# Fitting a nanobody to an oily, acidic patch

The site on this Zf-TFIIB domain-containing protein from Amycolatopsis poses two chemical problems at once. Its loops and a helical stretch present aromatic rings and other oily side chains, which favor burial. Among them sit glutamates, which are costly to pull out of water without a polar partner. A binder has to cover the first kind while accommodating the second.

The target: MWLVECPSFWDQGLVRPLVTESGTVVLRCDSCQAVWPTLADFEEMEWVEPDEPDWLVGAGVHVRPGTVRWASRPDVEAAGLGSLKWRALP

The starting design, a 117-residue nanobody: QLQLVESGGGLVQAGGSLRLSCTASGSAKLLGWFRQGPGKEREFVAVIRVKVDLTYYVDSVKGRFTISRDNAKNTLYLQMNSLKSEDTAVYYCAAREGIFTDVETYWGKGTRVTVSS

The two are predicted to dock like this:
Amino acid sequence: MWLVECPSFWDQGLVRPLVTESGTVVLRCDSCQAVWPTLADFEEMEWVEPDEPDWLVGAGVHVRPGTVRWASRPDVEAAGLGSLKWRALP
Amino acid sequence: QLQLVESGGGLVQAGGSLRLSCTASGSAKLLGWFRQGPGKEREFVAVIRVKVDLTYYVDSVKGRFTISRDNAKNTLYLQMNSLKSEDTAVYYCAAREGIFTDVETYWGKGTRVTVSS
């Protein structure tokens, strides 16, 4: 599932919900490394480009490779994001 | 409806400089430049994230091009130095003004830059 095309000018990926190790749901482009830690950050177009060593995206949330998964419909609903206009992957 | 008007394009010799301007009718959160060379797809050149004042460039222009803006004039600039023939293109100003207007990238009409050897 995805929300919009990535708003970065150099990337054409899809912004998708991601379940982190802590269970927090963040938004991430599936093509570049841009992460929007909260919906408010996404509304303000304020992304983070996480990197080694911690892959930190704010507020103690990490997106370390191997510890994250793409969110399902139940995941986004449990995170309070179910009212957004989610689209099916092509 | 955000409107963007580019200016400053022209003919310049290789090694020369040009400064492009783009005047916006309102504020935006992302402002940038794209270009389309002859027979090529439109490609990213540079962008500025307005709130945090961070800039990003395609590798081929790093160190030669500088994106900047003047908040008081709602104007975006592209300073192009050490121009090469491969920089020949129509340059487009681009903007995203708002929160989650799906597909809303605003484009100018473009300004032509021709670099002669």
């Amino acid at each position: 599932m995805w929300l919009v095309e990535c708003p970065s000018f150099w990337d054409q990926g899809l912004v998708r919900p991601l379940v982190t190790e802590s269970g927090t749901v963040v938004l991430r482009c599936d093509s570049c490394q841009a992460v929007w830690p909260t919906l408010a950050d996404f509304e303000e177009m304020e992304w983070v480009e996480p990197d080694e060593p911690d892959w930190l995206v704010g507020a103690g949330v990490h997106v370390r490779p191997g510890t994250v998964r793409w969110a399902s419909r139940p995941d986004v609903e449990a995170a309070g994001l179910g009212s957004l206009k989610w689209r099916a992957l092509p | 409806q955000l409107q963007l008007v580019e200016s400053g394009g022209g003919l310049v010799q290789a090694g020369g400089s040009l400064r492009l301007s783009c005047t916006a009718s309102g504020s935006a959160k992302l402002l940038g430049w794209f270009r389309q060379g002859p027979g090529k797809e439109r490609e990213f050149v540079a962008v500025i994230r307005v709130k945090v004042d961070l800039t990003y460039y395609v590798d081929s222009v790093k160190g030669r091009f500088t994106i900047s803006r003047d908040n008081a004039k709602n104007t975006l600039y592209l300073q192009m130095n050490s121009l090469k023939s491969e920089d020949t293109a129509v340059y487009y100003c681009a903007a995203r003004e708002g929160i989650f207007t799906d597909v809303e990238t605003y484009w100018g009409k473009g300004t032509r830059v021709t670099v002669s050897s």

Every structure here is computed, and every verdict on binding is a prediction drawn from a modelled interface rather than a measurement. Numbering runs sequentially along each chain, with no antibody scheme.

At the start, the nanobody's L30, F34, F44, V47, A94 and R96 surround target F9, while its K29, R49 and D102 form salt bridges with target E44, E46 and R87, respectively. Each round makes swaps in the working design, the best nanobody so far, and is judged against it.

Round 1. L30I/R49Y sends computed binding sharply down. Binder L30 had nestled against target F9, M45 and W47, while R49 paired with target E46 and hydrogen-bonded to the W47 backbone. The variant has no reliable placement on the target, so the loss could come from either swap or both.

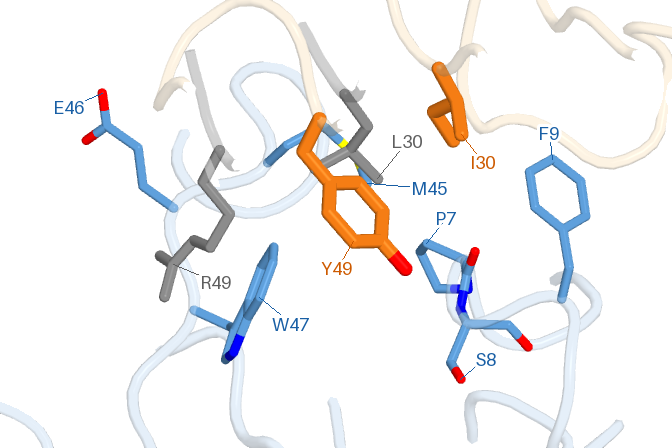
L30I/R49Y near target F9, M45, E46 and W47, with old side chains gray, new ones orange and target residues blue. Here and below, any dashes link polar atoms that lie close in one sampled model; a bond that most other predictions lack is treated as absent in the text.

Round 2. With L30I alone, the modelled interaction gets weaker. Again there is no trustworthy pose to inspect. Isoleucine is as oily as leucine but branches closer to the backbone, which suggests that shape matters in the space beside target F9, M45 and W47.

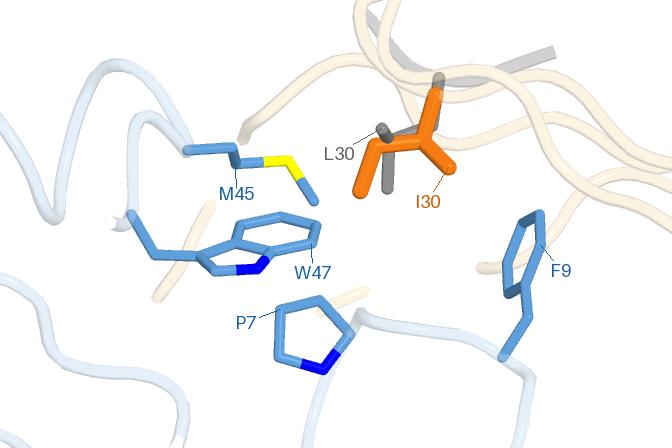
L30I beside target P7, F9, M45 and W47.

Round 3. L31M/R96I is predicted to diminish binding. Binder L31 only grazed target F9, whereas R96 lay against target P7 and F9 and hydrogen-bonded to the backbone of C6 and P7. An isoleucine side chain cannot make those bonds, but with two swaps and an uncertain pose, the cause stays open.

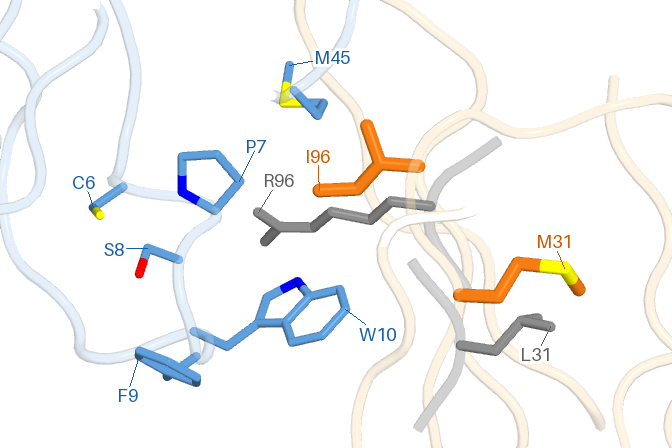
L31M/R96I near target C6, P7, F9 and W10.

Round 4. K51E makes the modelled interaction much weaker. The binder's lysine had rested against target E46. The variant cannot be placed with confidence, but repulsion between the new glutamate and this acidic stretch is a likely explanation.

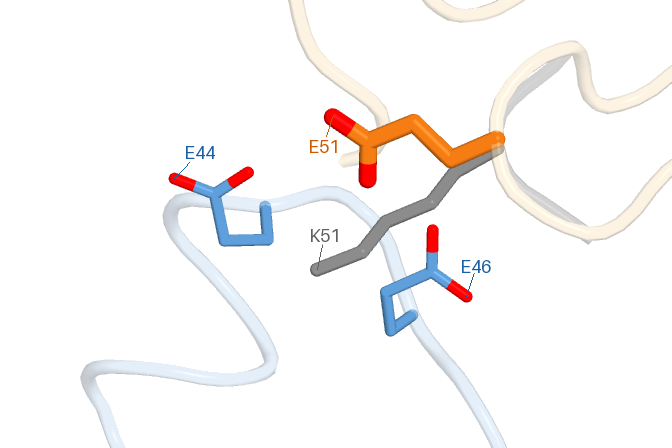
K51E near target E44 and E46, with the variant laid onto the earlier design's pose.

Round 5. After R49K/R96Y, computed binding drops steeply. Both binder arginines had donated hydrogen bonds to the target's backbone. Lysine keeps the charge and tyrosine offers a flat surface, but neither reproduces arginine's spread of donors. No dependable pose emerges to show which change matters.

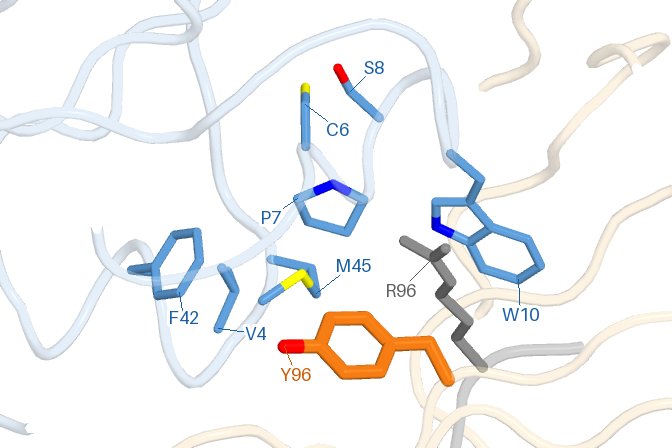
R96Y among target C6, P7, F42 and M45.

Round 6. A95F leaves computed binding about where it was. Binder position 95 only brushes target F9 with either side chain. Binder I99 gains contact with target P7, F42 and M45, but without a clear net benefit, so the starting sequence remains the working design.

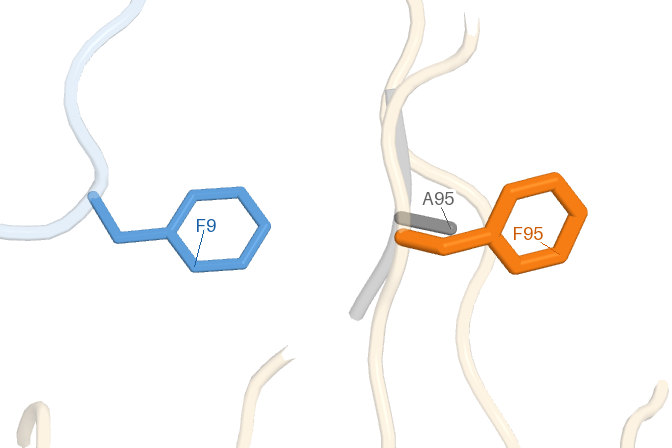
A95F beside target F9.

Round 7. V52S is predicted to boost binding. Valine had hardly reached target E46, whereas serine hydrogen-bonds to it through both side chain and backbone, and binder K51 adds a backbone bond. Binder R49 moves its salt bridge from target E46 to E49, which binder Y56 releases. A small hydroxyl probably suits the carboxylate better than an oily group does. The swap joins the working design.

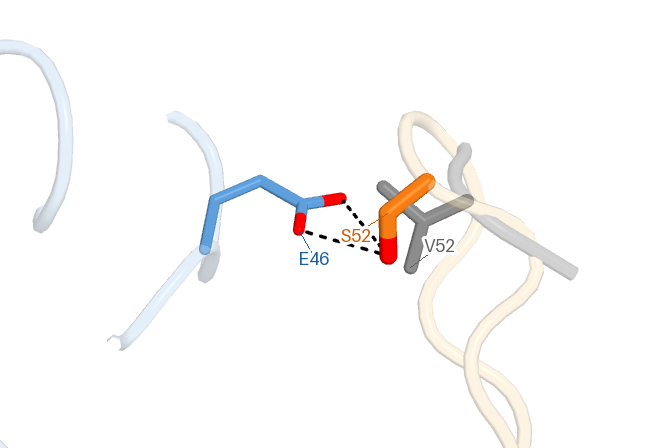
V52S beside target E46.

Round 8. With R49Q/I99V, the modelled interaction gets stronger. Binder Q49 gives up the salt bridge but still lies against target E46 and W47 and bonds to the W47 backbone. V99 settles onto target P7, F42 and M45, where isoleucine had no lasting contact, and binder Y56 gains contact with target W47 and E49. The added packing may explain the gain, though neither swap is isolated. Both carry forward.

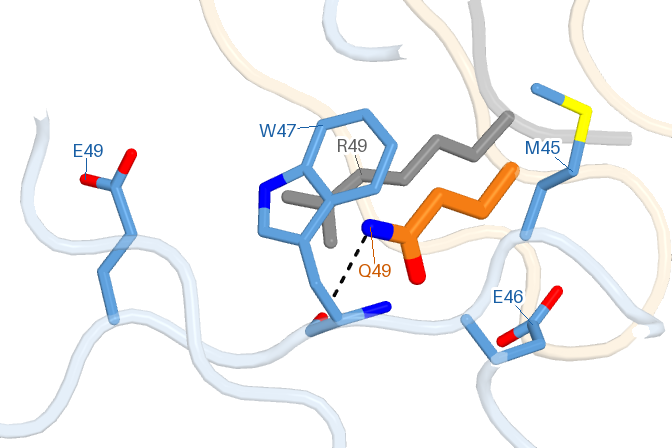
R49Q near target M45, E46, W47 and E49.

Round 9. K51L/R96K makes little difference to predicted binding, and neither swap is kept. Binder L51 retains lysine's contacts, including the backbone bond to target E46, so a positive charge looks dispensable there. K96 still sits against target P7, F9 and M45, although the bond to the P7 backbone is gone.

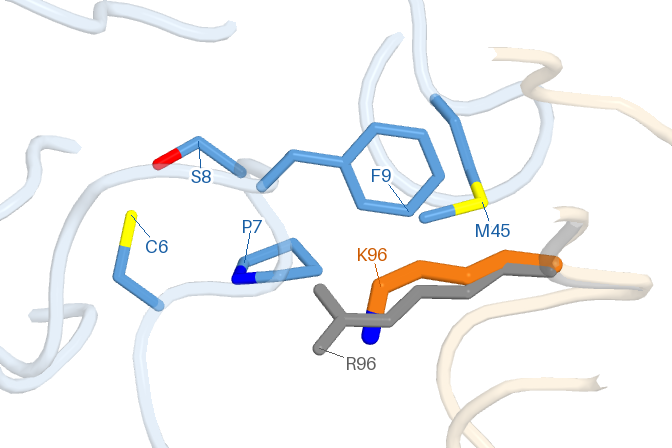
R96K near target P7, F9 and M45.

Round 10. L31R is predicted to diminish binding greatly. Where leucine just grazed target F9, arginine reaches target W10, M45 and W47. However, binder L30 loses target F9, and binder K29 loses its packing against target E44 and M45. The long, charged side chain seems to win its contacts at the expense of more useful ones.

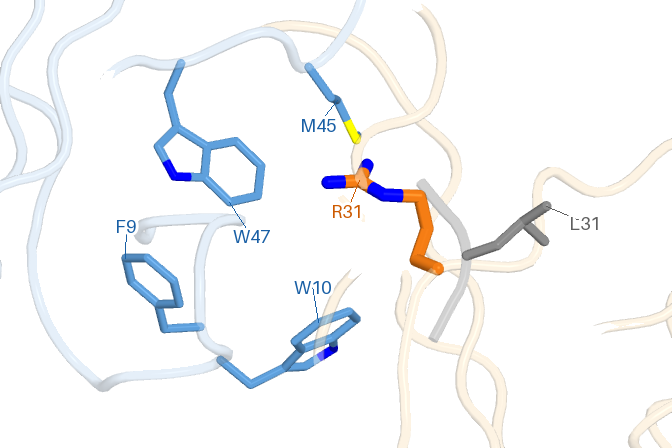
L31R among target F9, W10, M45 and W47.

Round 11. Y56K/V99F brings computed binding down. Binder K56 gains a salt bridge with target E49 but loses tyrosine's packing and hydrogen bond at target W47. F99 merely skims target M45, where valine had fitted against P7, F42 and M45. The new charge pair apparently cannot repay those losses.

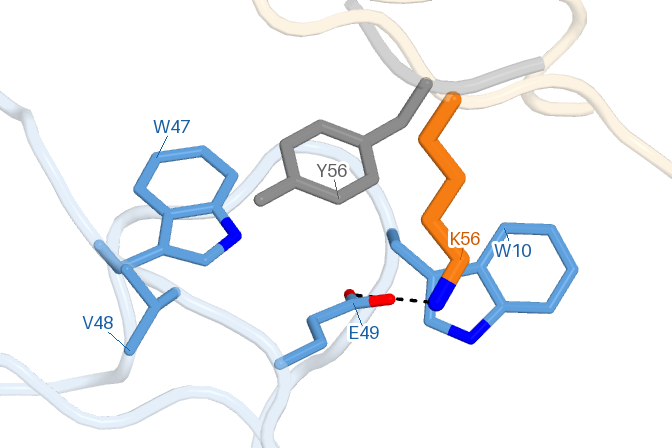
Y56K near target W10, W47 and E49.

Round 12. Under R96D/E104F, the modelled interaction gets far weaker. Binder R96 had lain against target P7, F9 and M45, while E104 had no steady partner. A short, negative aspartate is plausibly a poor fit for that oily surface, but the variant yields no reliable pose to check.

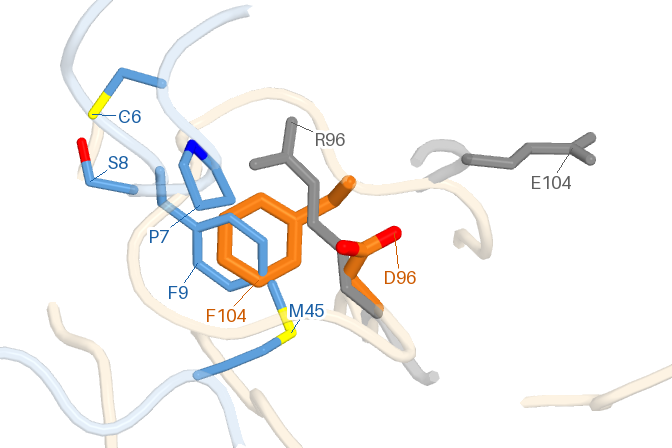
R96D/E104F with target P7, F9 and M45, the variant laid onto the earlier design's pose.

Round 13. With Y56H/F100Y, computed binding goes up. Binder H56 leaves target W47 but stays against W10 and hydrogen-bonds to E49. Y100 loses target L39, keeps F42 and E43, and adds a hydrogen bond to E43. Elsewhere, binder T105 reaches target F9 and binder R96 lets go of target P7. Each new ring combines packing with a polar partner for a glutamate, which may explain their joint gain. Both enter the working design.

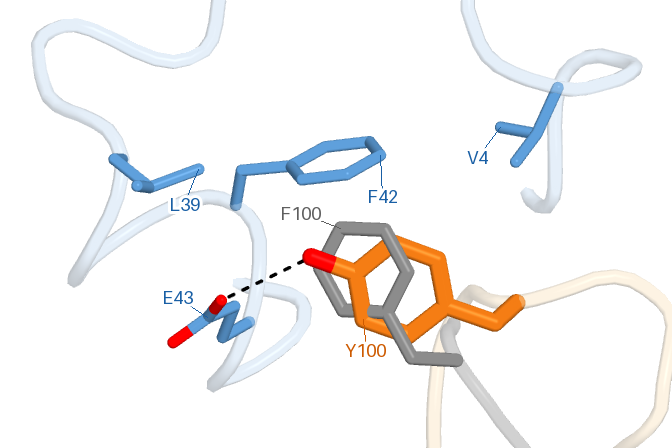
F100Y near target V4, L39, F42 and E43.

Round 14. L30Y/S52K weakens the modelled interaction severely. The variant's placement is too uncertain to read contacts from. Tyrosine may crowd the space by target F9, M45 and W47, and lysine removes the hydroxyl that bonded to target E46.

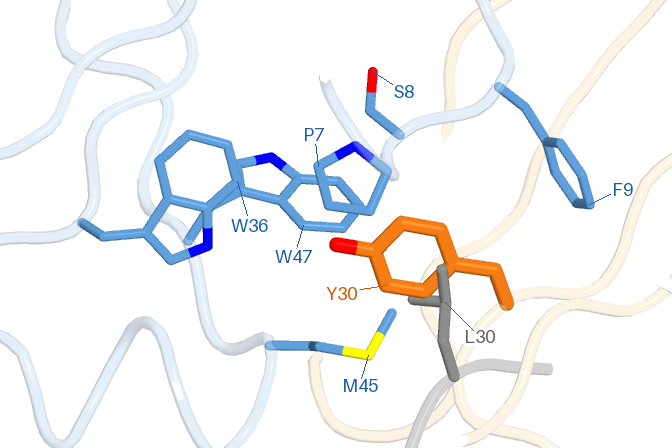
L30Y among target F9, W36, M45 and W47.

Round 15. L30D/V47M causes a large fall in computed binding. Binder D30 loses target F9 and W47 and scarcely meets M45. M47 keeps target F9 but trades W10 for W47, and binder V99 comes away from target P7 and F42. Putting a charge in the oily center is a likely cost, though the methionine may contribute.

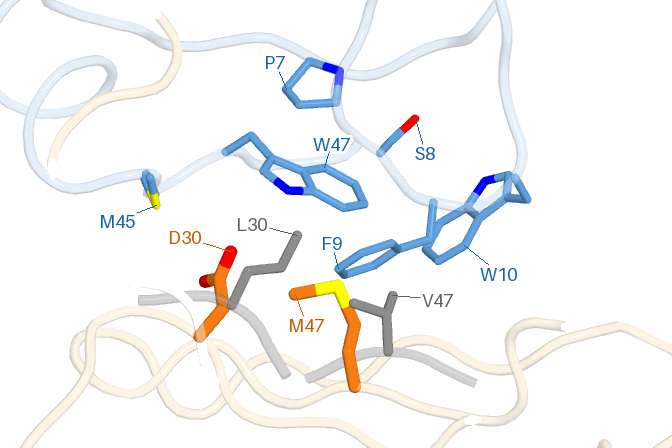
L30D/V47M near target F9, W10, M45 and W47.

Round 16. For H56W/A95W, the prediction is much weaker binding. Binder W56 lies against target W47 and E49, without histidine's contact with W10 or its hydrogen bond to E49. W95 loses even alanine's light touch on target F9. The lost contacts and added bulk could both play a part.

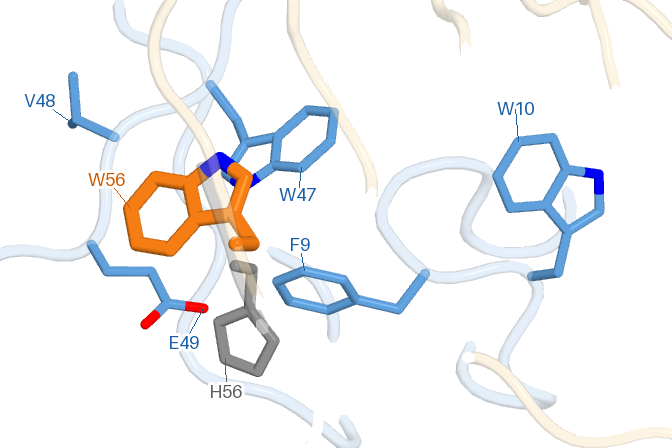
H56W near target W10, W47 and E49.

Round 17. R96Y/Y100R takes computed binding far down. Binder Y96 keeps contact with target F9 and M45, while R100 forms a salt bridge with target E43 but leaves F42. Binder K29 and H56 also lose hydrogen bonds, and binder A94 loses target F9. As in round 11, a new salt bridge seems unable to offset what is given up.

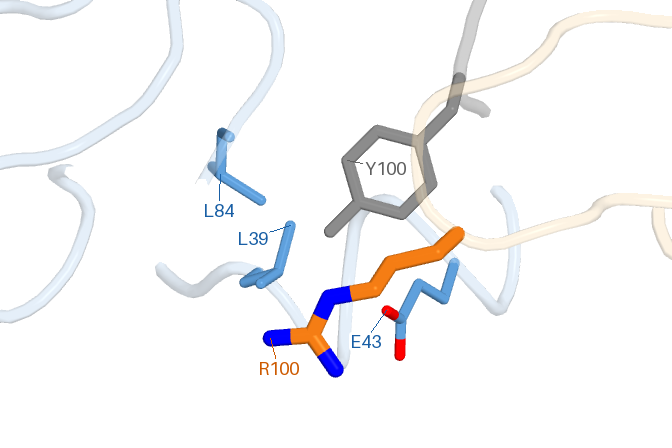
Y100R near target L39, E43 and L84, with the old binder laid onto the new pose.

Round 18. V50R/K51R makes the modelled interaction weaker. Binder R50 replaces a glancing contact at target E46 with a salt bridge to E44, and R51 keeps lysine's packing and backbone bond to target E46. These contacts do not explain the decline.

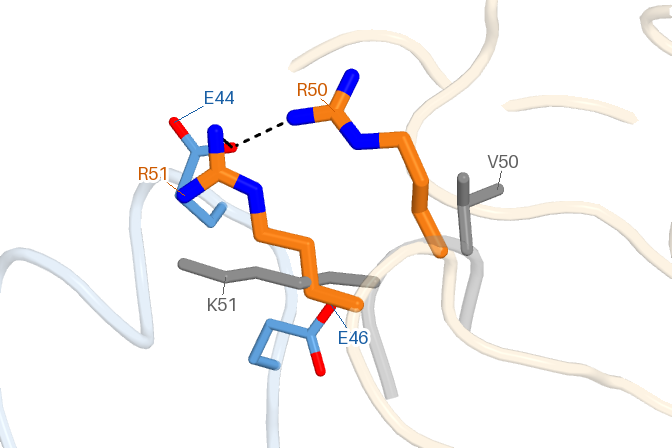
V50R/K51R beside target E44 and E46.

Round 19. L30F/Q49G is predicted to diminish binding sharply. Phenylalanine puts a rigid ring where leucine fitted against target F9, M45 and W47, and glycine removes the side chain that bonded to the target's W47 backbone. Without a credible pose, either remains a suspect.

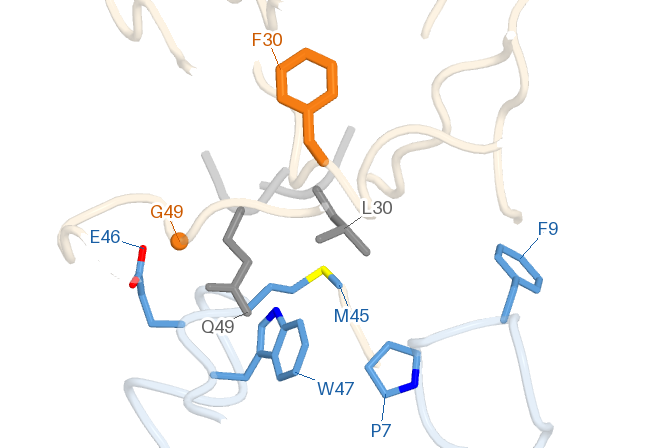
L30F/Q49G near target F9, M45, E46 and W47.

The best design overall is the working design from round 13, carrying R49Q/V52S/Y56H/I99V/F100Y. Its predicted binding is far stronger than the start's, although confidence in its modelled interface is only moderate.

The final design: QLQLVESGGGLVQAGGSLRLSCTASGSAKLLGWFRQGPGKEREFVAVIQVKSDLTHYVDSVKGRFTISRDNAKNTLYLQMNSLKSEDTAVYYCAAREGVYTDVETYWGKGTRVTVSS

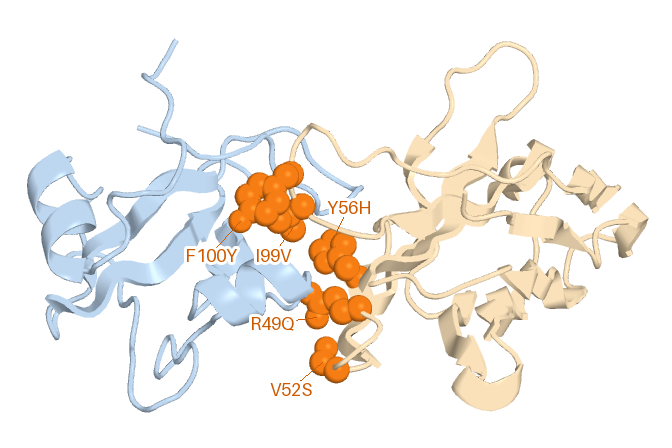
The final complex, with the target pale blue, the binder pale orange and side chains that differ from the start as orange spheres.

So what does this target want? At the center, the predictions favor a closely fitted oily surface. Binder L30, F34, F44, V47, A94, R96 and T105 enclose target F9, with F44 and V47 also covering target W10, and the compact binder V99 meets target P7, F42 and M45. Leucine is preferred at binder position 30, where every replacement fares worse, though only isoleucine is tested alone. Position 96 appears to suit a long, flexible, positive side chain, either arginine or lysine.

Around that center, the predictions favor neutral hydrogen-bonding groups: binder S52 for target E46, Q49 for the target's W47 backbone, and the polar rings H56 and Y100 for target E49 and E43. Of these, only serine's benefit is isolated. Binder K29 supplies a salt bridge to target E44.

The modelled results argue against an acid at binder position 51, an arginine at 31 and, more tentatively, acids at 30 or 96. They also caution against adding positive charge simply because the site is acidic: the variants that introduce salt bridges at binder positions 50, 56 and 100, each alongside a second swap, are all predicted to bind more weakly.